# Minibinder variants against a ModE-family regulator

Target sequence: MSIIELKFRIWIEKDGEFLMGKGGAEILKAIKKHGSISKASKELEMSYRYVWGYIKKMEEKLGKRIVETKRGGEKGGESSLTELAEKLLEVYEEAEKAFERKIEELRDSIKF

Starting binder: MIRIYLVEDFGDSYLFVYYDPEKDKYIAIFVIDDDGEITIEEVEITESTFNHYVSLSKQDGNPYIEVN

Folding the sequences together gives this model.
């Protein structure tokens, strides 16, 4: 029996260019959780170079830092999100939750 | 037959995942564009992570490629 489902996709743009999507949100959340780009990449099972490149492309498009890394930290390259990165992640997650709630409200309208 | 799913596309960088039945392994392929230099990195991933990425791919309605 077929299942009909409503889906959604969210991404953030800057000046009409892709800035971040679900993958970017997962990366930022993992960095915030672990305080380390290396640990975030391991948790996500993503290549370190891919994760770093994702952040670098965001920073190039924004002209601002997204992740600050302290050299010679006790944990070897401790990282934290900037205030801008925290806001981007918050906006993405709030939008995601709003769509999830709306899809739940509409689910019975689709089943029948 | 191997299905290669496109998970994420940034116009110049890509993430693909597939299951290799001969090796019984789940593989993620990262295509990284660093100022015009393309690097391809393969990472063995868990089934759980593979299922997560396949779910994201299907959420976007992304096509897959089948390879014999």
């Amino acid at each position: 029996m077929s299942i009909i489902e409503l889906k959604f996709r969210i991404w953030i743009e800057k000046d009409g260019e892709f800035l971040m999507g679900k993958g970017g949100a997962e990366i930022l959340k993992a960095i915030k959780k672990h305080g380390s780009i290396s640990k975030a990449s391991k948790e996500l099972e993503m290549s370190y170079r891919y994760v770093w490149g994702y952040i670098k492309k965001m920073e190039e498009k924004l002209g601002k830092r997204i992740v600050e890394t302290k050299r010679g930290g006790e944990k070897g390259g401790e990282s934290s999100l900037t205030e801008l990165a925290e806001k981007l992640l918050e906006v993405y997650e709030e939008a995601e939750k709003a769509f999830e709630r709306k899809i739940e409200e509409l689910r019975d309208s689709i089943k029948f | 037959m191997i299905r290669i799913y496109l998970v994420e596309d940034f116009g110049d960088s890509y993430l693909f995942v597939y299951y290799d039945p001969e090796k019984d392994k789940y593989i993620a392929i990262f295509v990284i564009d660093d100022d015009g230099e393309i690097t391809i990195e393969e990472v063995e991933i868990t089934e759980s992570t593979f299922n997560h990425y396949v779910s994201l791919s299907k959420q976007d309605g992304n096509p897959y490629i089948e390879v014999n």

The target is a putative ModE-family transcriptional regulator from Archaeoglobales, or possibly one domain of it. The site includes helical residues Lys22, Glu26, Arg49, Tyr50, Tyr54 and Lys57, strand residues Phe18 and Leu19, and a loop running from Glu45 to Ser47. The 68-residue binder meets it mainly with strands and a helix.

All structures and binding changes here are computed from predicted interfaces, not measured. Each design edits the best binder so far, called the parent, and is compared with it.

## The aromatic patch around target Tyr50

Design 1 makes F10Y in the binder's first strand, where Phe10 rests against target Phe18, Tyr50 and Tyr54. The modelled interaction gets weaker. No reliable pose emerges, though the added hydroxyl may be hard to accommodate among these rings in this parent.

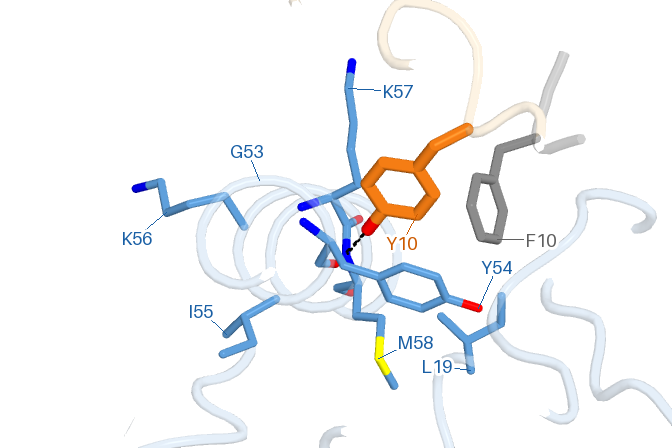
F10Y near target Leu19, Tyr54 and Lys57, with the old side chain in gray, the new one in orange and target residues in blue. Each close-up shows one of several predicted models, with close polar atoms joined by dashes; the text follows the consensus of the predictions, so the two can differ.

Design 2 carries F30L in the third strand. Binder Phe30 lies across target Met46, Ser47 and Tyr50. The edit is predicted to diminish binding. The binder's placement is uncertain, but leucine probably covers this surface less well than a broad, flat ring.

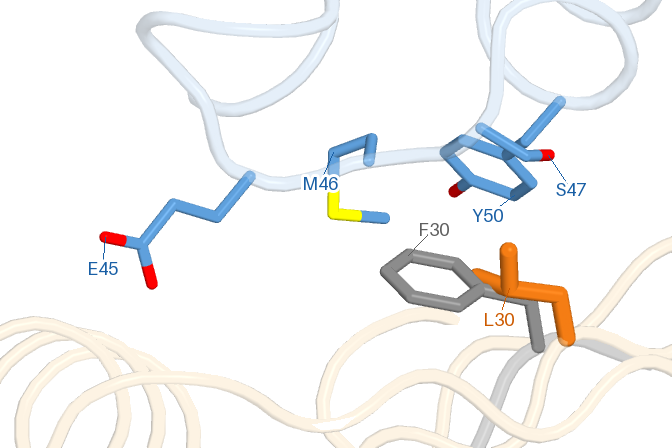
F30L beside target Met46, Ser47 and Tyr50.

Design 3 pairs Y14L in the second strand with L56Y in the helix. Binder Tyr14 only grazes target Tyr50, while Leu56 leans on target Lys22. Predicted binding is essentially unchanged, and the parent stays. Leu14 remains peripheral; Tyr56 keeps the Lys22 contact and hydrogen-bonds to target Glu26 and, through backbone, Arg9. The extra bonds bring the pair no net benefit.

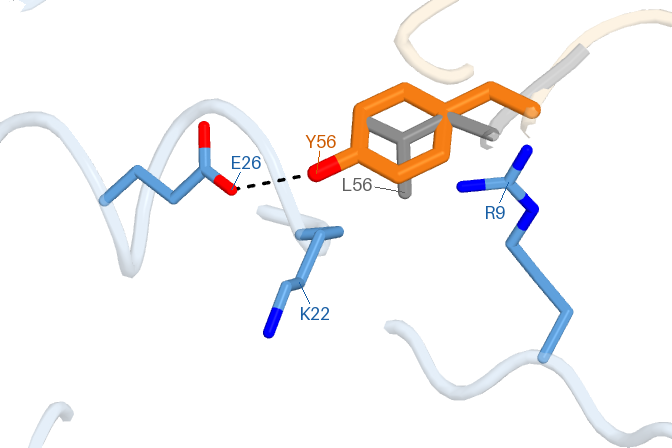
L56Y with target Arg9, Lys22 and Glu26.

Design 4 combines F10L and F30Y, replacing both binder phenylalanines that meet target Tyr50. The modelled interaction holds about level, so neither edit is kept. Leu10 touches the same aromatics as before, and Tyr30 preserves its packing while hydrogen-bonding to the backbone of target Glu45. Binder Glu8 and Glu41 gain contacts with target Gly23 and Arg49, respectively. Retaining a ring at position 30 may help make this pair tolerable.

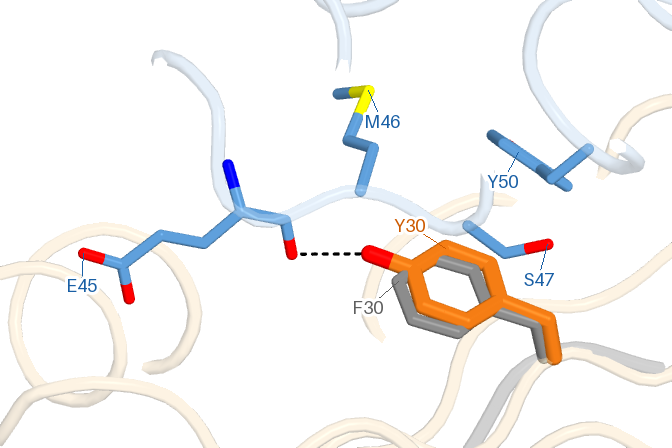
F30Y against target Glu45, Met46, Ser47 and Tyr50.

## The target loop around Glu45

Design 5 puts I45K in a binder loop, where Ile45 sits against target Glu45. The modelled interaction weakens, and there is no dependable pose. Although lysine offers an opposite charge, an exposed ion pair may not repay the loss of isoleucine's packing.

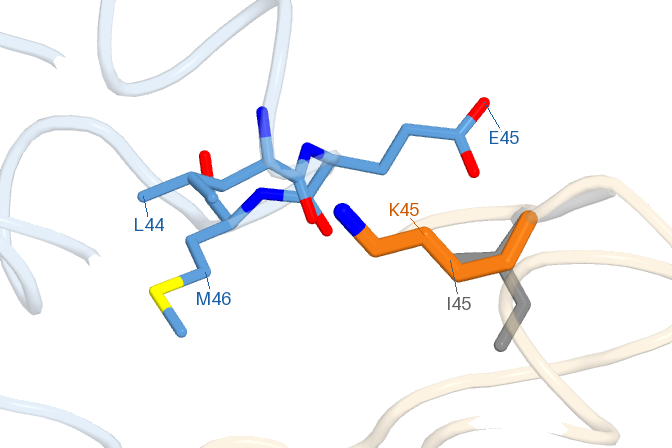
I45K, overlaid on the parent's pose, near target Leu44, Glu45 and Met46.

Design 6 joins F30I to D60W. Binder Phe30 covers the target loop and Tyr50, and Asp60, in the binder helix, forms a salt bridge with target Arg9. Together the edits are predicted to diminish binding. The new contacts are unresolved; losing the ring, losing the salt bridge or adding tryptophan's bulk could each contribute.

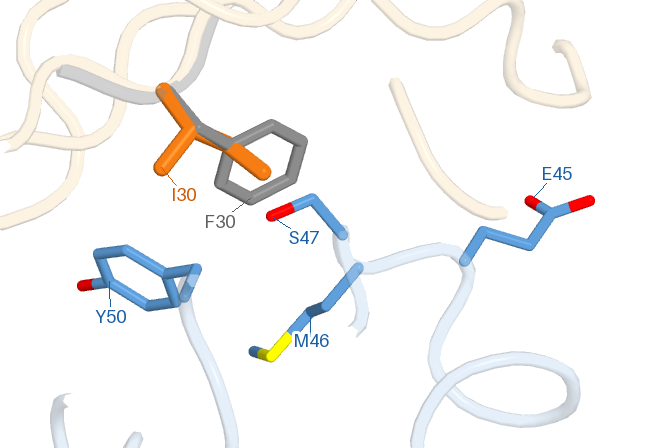
F30I, placed on the parent's pose, with target Met46, Ser47 and Tyr50.

Design 7 alters the binder helix with T49H and Y53K. Thr49 touches and hydrogen-bonds to target Glu45, while Tyr53 bonds to the backbone of target Leu44 and rests on Met46. The result is a weaker modelled interaction, with no settled arrangement. Both edits remove a bonding hydroxyl, a plausible cost that cannot be divided between them.

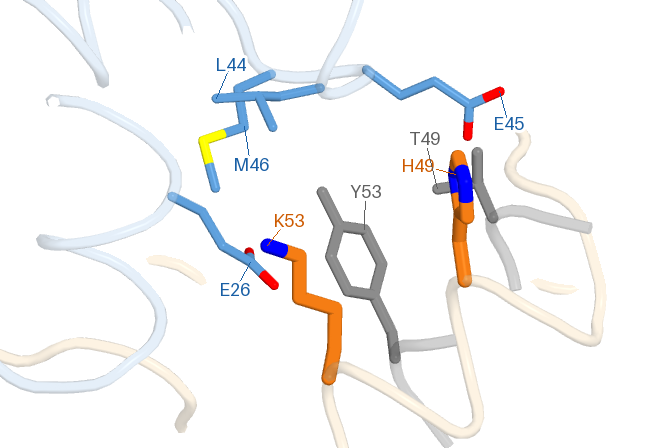
T49H and Y53K near target Glu26, Leu44, Glu45 and Met46.

## The binder's strands

Design 8 makes D9A in the first strand, where Asp9 has no consistent contact with the target. The modelled interaction gets much stronger, and this design becomes the parent. Ala9 forms backbone-to-backbone hydrogen bonds with target Lys22 and Gly23. Binder Phe10 gains packing against target Ile27 and Met46, and binder Asp12 moves its salt bridge from target Lys57 to Lys61. Removing a carboxylate that is costly to bury probably lets the strand approach more closely.

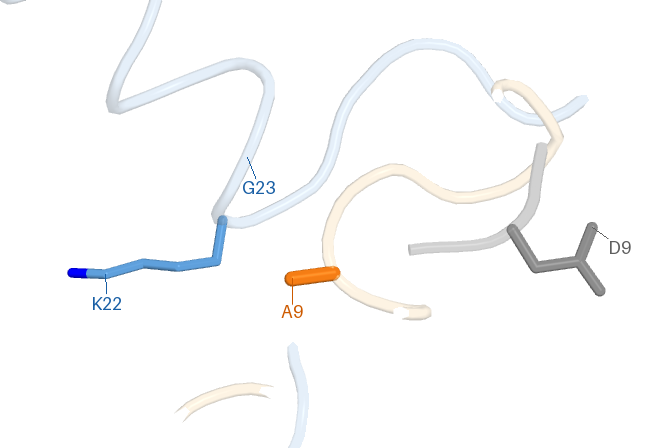
D9A beside target Lys22 and Gly23, with the old binder overlaid on the new pose.

Design 9 introduces V31Q and E41Q in the third and fourth strands. Binder Val31 brushes target Tyr50; Glu41 hydrogen-bonds to target Ser47 and, in this parent, forms a salt bridge with Arg49. The pair is predicted to diminish binding sharply and yields no trustworthy pose. Neutralizing Glu41 may be responsible, but so may losing a valine well suited to a strand.

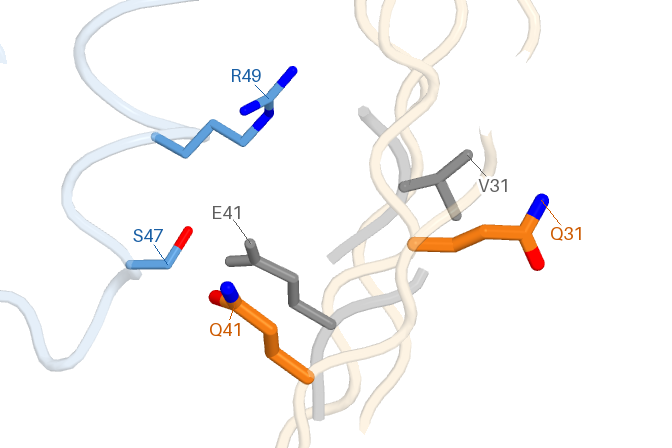
E41Q and V31Q with target Ser47 and Arg49.

Design 10 applies F30R and E41M to two binder residues that both contact target Ser47. The modelled interaction becomes far weaker. The pose is unclear, but the chemistry suggests two problems: arginine brings charge to the surface of target Met46 and Tyr50, and methionine cannot form a salt bridge with target Arg49.

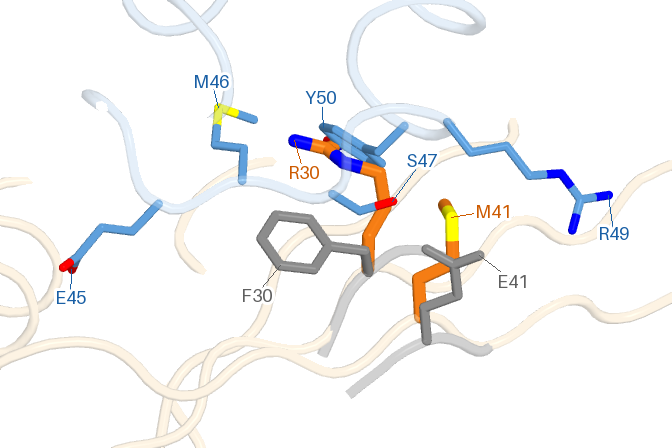
F30R and E41M, set on the parent's pose, near target Met46, Ser47, Arg49 and Tyr50.

Design 11 combines F10Y with T46S. Binder Phe10 now touches target Gly23, Ile27, Met46, Tyr50 and Tyr54, while Thr46, in a binder loop, packs against and hydrogen-bonds to target Glu45. The edits are predicted to boost binding, and both carry forward.

Tyr10 lies against target Phe18, Leu19, Tyr54, Lys57 and Lys61 and hydrogen-bonds to the Leu19 backbone. Ser46 keeps the bonds to Glu45 without the packing. Binder Glu8, Ser13 and Thr39 gain hydrogen bonds to target Tyr50, Lys57 and Arg49, respectively, while Ala9's backbone bonds and Glu8's salt bridge to target Arg9 disappear. Since F10Y alone is unfavorable in the starting binder, its effect may depend on Ala9 or Ser46, or the gain may come from T46S.

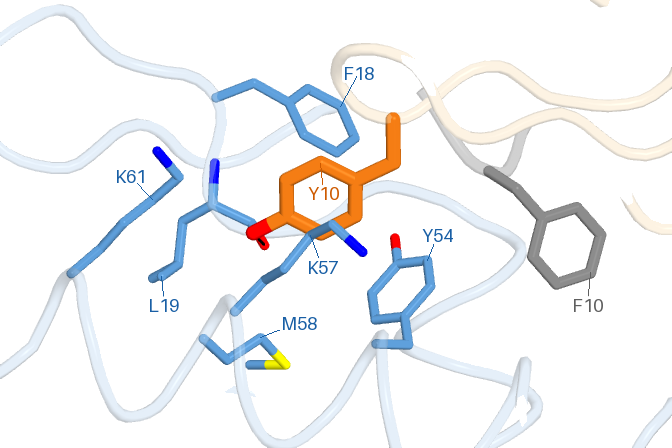
F10Y among target Phe18, Leu19, Tyr54, Lys57 and Lys61, with the old binder overlaid on the new pose.

## The binder helix and target Lys22

Design 12 makes Q59R in the helix, where the parent's Gln59 only skims target Lys7, Phe8 and Arg9. The modelled interaction gets much weaker. Arg59 reaches target Glu96 for a salt bridge but also sits near the positive charge of target Lys22. Binder Tyr10 loses its hold on Leu19, and Glu8 its bond to Tyr50. Repulsion and these more distant losses likely outweigh the new bridge.

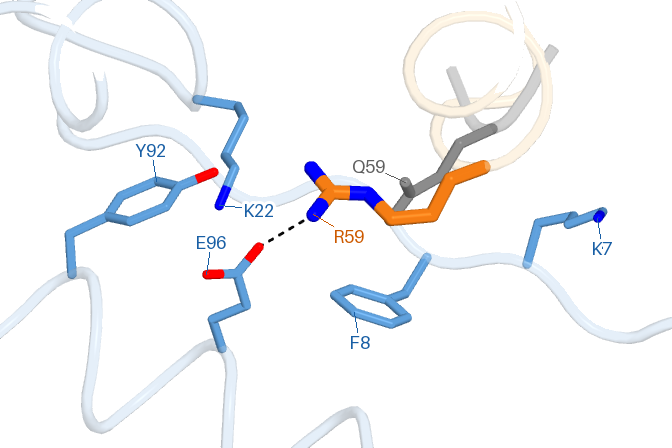
Q59R with target Lys7, Phe8, Lys22 and Glu96.

Design 13 pairs V43K in the fourth strand with L56I in the helix. Binder Val43 makes marginal contact with target Glu45 and Ser47, and Leu56 rests on target Lys22. A large boost in binding is predicted, making this the new parent. Lys43 now packs against Ser47, and Ile56 stays on Lys22. These modest changes do not explain the size of the gain, and neither edit can be credited alone.

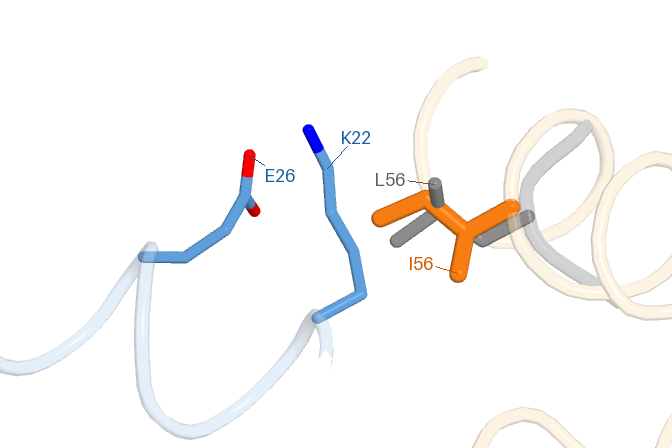
L56I beside target Lys22 and Glu26.

## The sheet face and its rim

Design 14 reverses a first-strand charge with E8R. Binder Glu8 lies against target Tyr50 and hydrogen-bonds to it. The edit is predicted to diminish binding greatly, and the binder cannot be placed reliably. Arginine is longer and cannot accept a hydrogen bond as a carboxylate does, which may disrupt this contact.

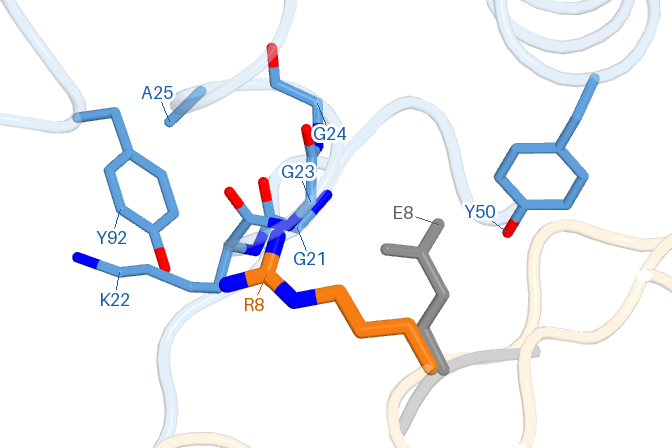
E8R, superposed on the parent's pose, near target Lys22, Gly23 and Tyr50.

Design 15 reverses a fourth-strand charge with E44R, where binder Glu44 scarcely reaches target Glu45. The modelled interaction is far weaker. Arg44 is just as peripheral, but binder Glu8 leaves target Tyr50 and bonds to Tyr54. Local contacts offer no explanation, so the effect may be indirect.

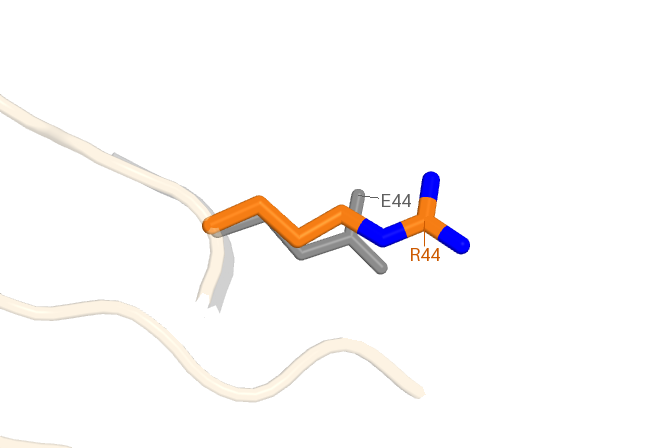
E44R, with no target residue close enough to be drawn.

Design 16 combines Y10M and F30L. Binder Tyr10 occupies the patch around target Leu19 and Tyr54, and Phe30 covers target Met46, Ser47 and Tyr50. The modelled interaction weakens greatly. Met10 retains Phe18, Tyr54 and Lys57 but loses Leu19 and Lys61, while Leu30 keeps its partners. Binder Glu8 shifts from target Tyr50 to Gly23 and Tyr54, and binder Glu41 loses its salt bridge to Arg49. Both rings may matter, although only F30L is also seen to be unfavorable on its own.

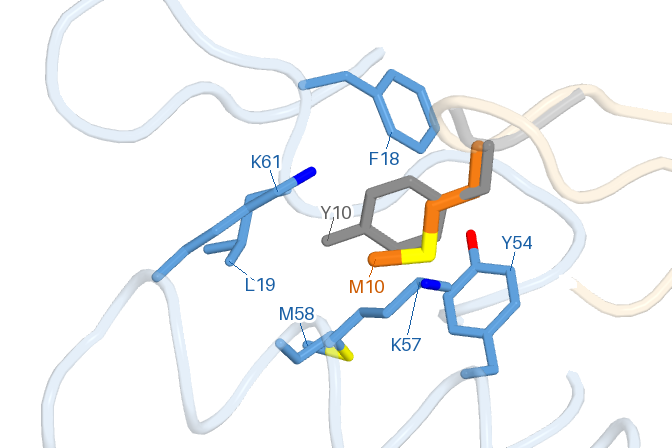
Y10M among target Phe18, Leu19, Tyr54, Lys57 and Lys61.

## The whole interface

Design 13 ranks best overall. It carries D9A, F10Y, V43K, T46S and L56I, and its confidently modelled interface is predicted to bind much more strongly than that of the starting binder.

Final binder: MIRIYLVEAYGDSYLFVYYDPEKDKYIAIFVIDDDGEITIEEKEISESTFNHYVSISKQDGNPYIEVN

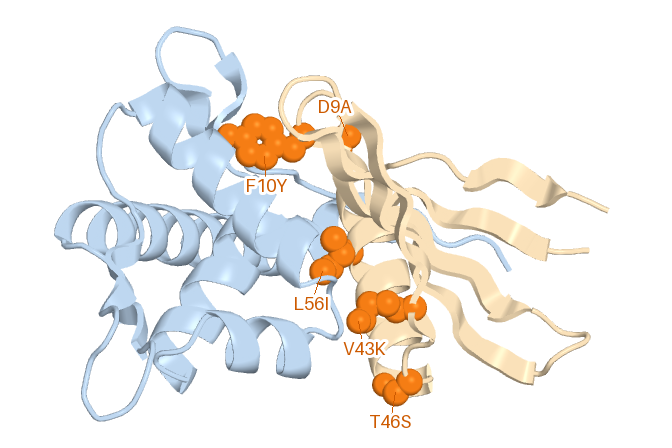
The final complex, with the target in pale blue, the binder in pale orange and side chains that differ from the start as orange spheres.

The predictions favor an aromatic ring at binder position 30, over target Met46 and Tyr50, and a small, uncharged alanine at position 9. Alongside Ala9 and Ser46, they favor tyrosine at position 10, reaching the backbone of target Leu19. Lys43 and Ile56 are favored as a pair.

Around this core, the preferred binder keeps Glu8 against target Tyr50 and Glu41 against target Ser47 and Arg49. Binder Ile45, Ser46, Thr49 and Tyr53 hold the target's Leu44 to Met46 stretch through packing and hydrogen bonds, though the support for Glu41, Thr49 and Tyr53 comes from paired edits.

The predictions disfavor aspartate at binder position 9, loss of the ring at 30, lysine at 45, and arginine at 8, 44 or 59. An added hydrogen bond or salt bridge does not ensure better predicted binding, and residues with little direct contact can matter a great deal.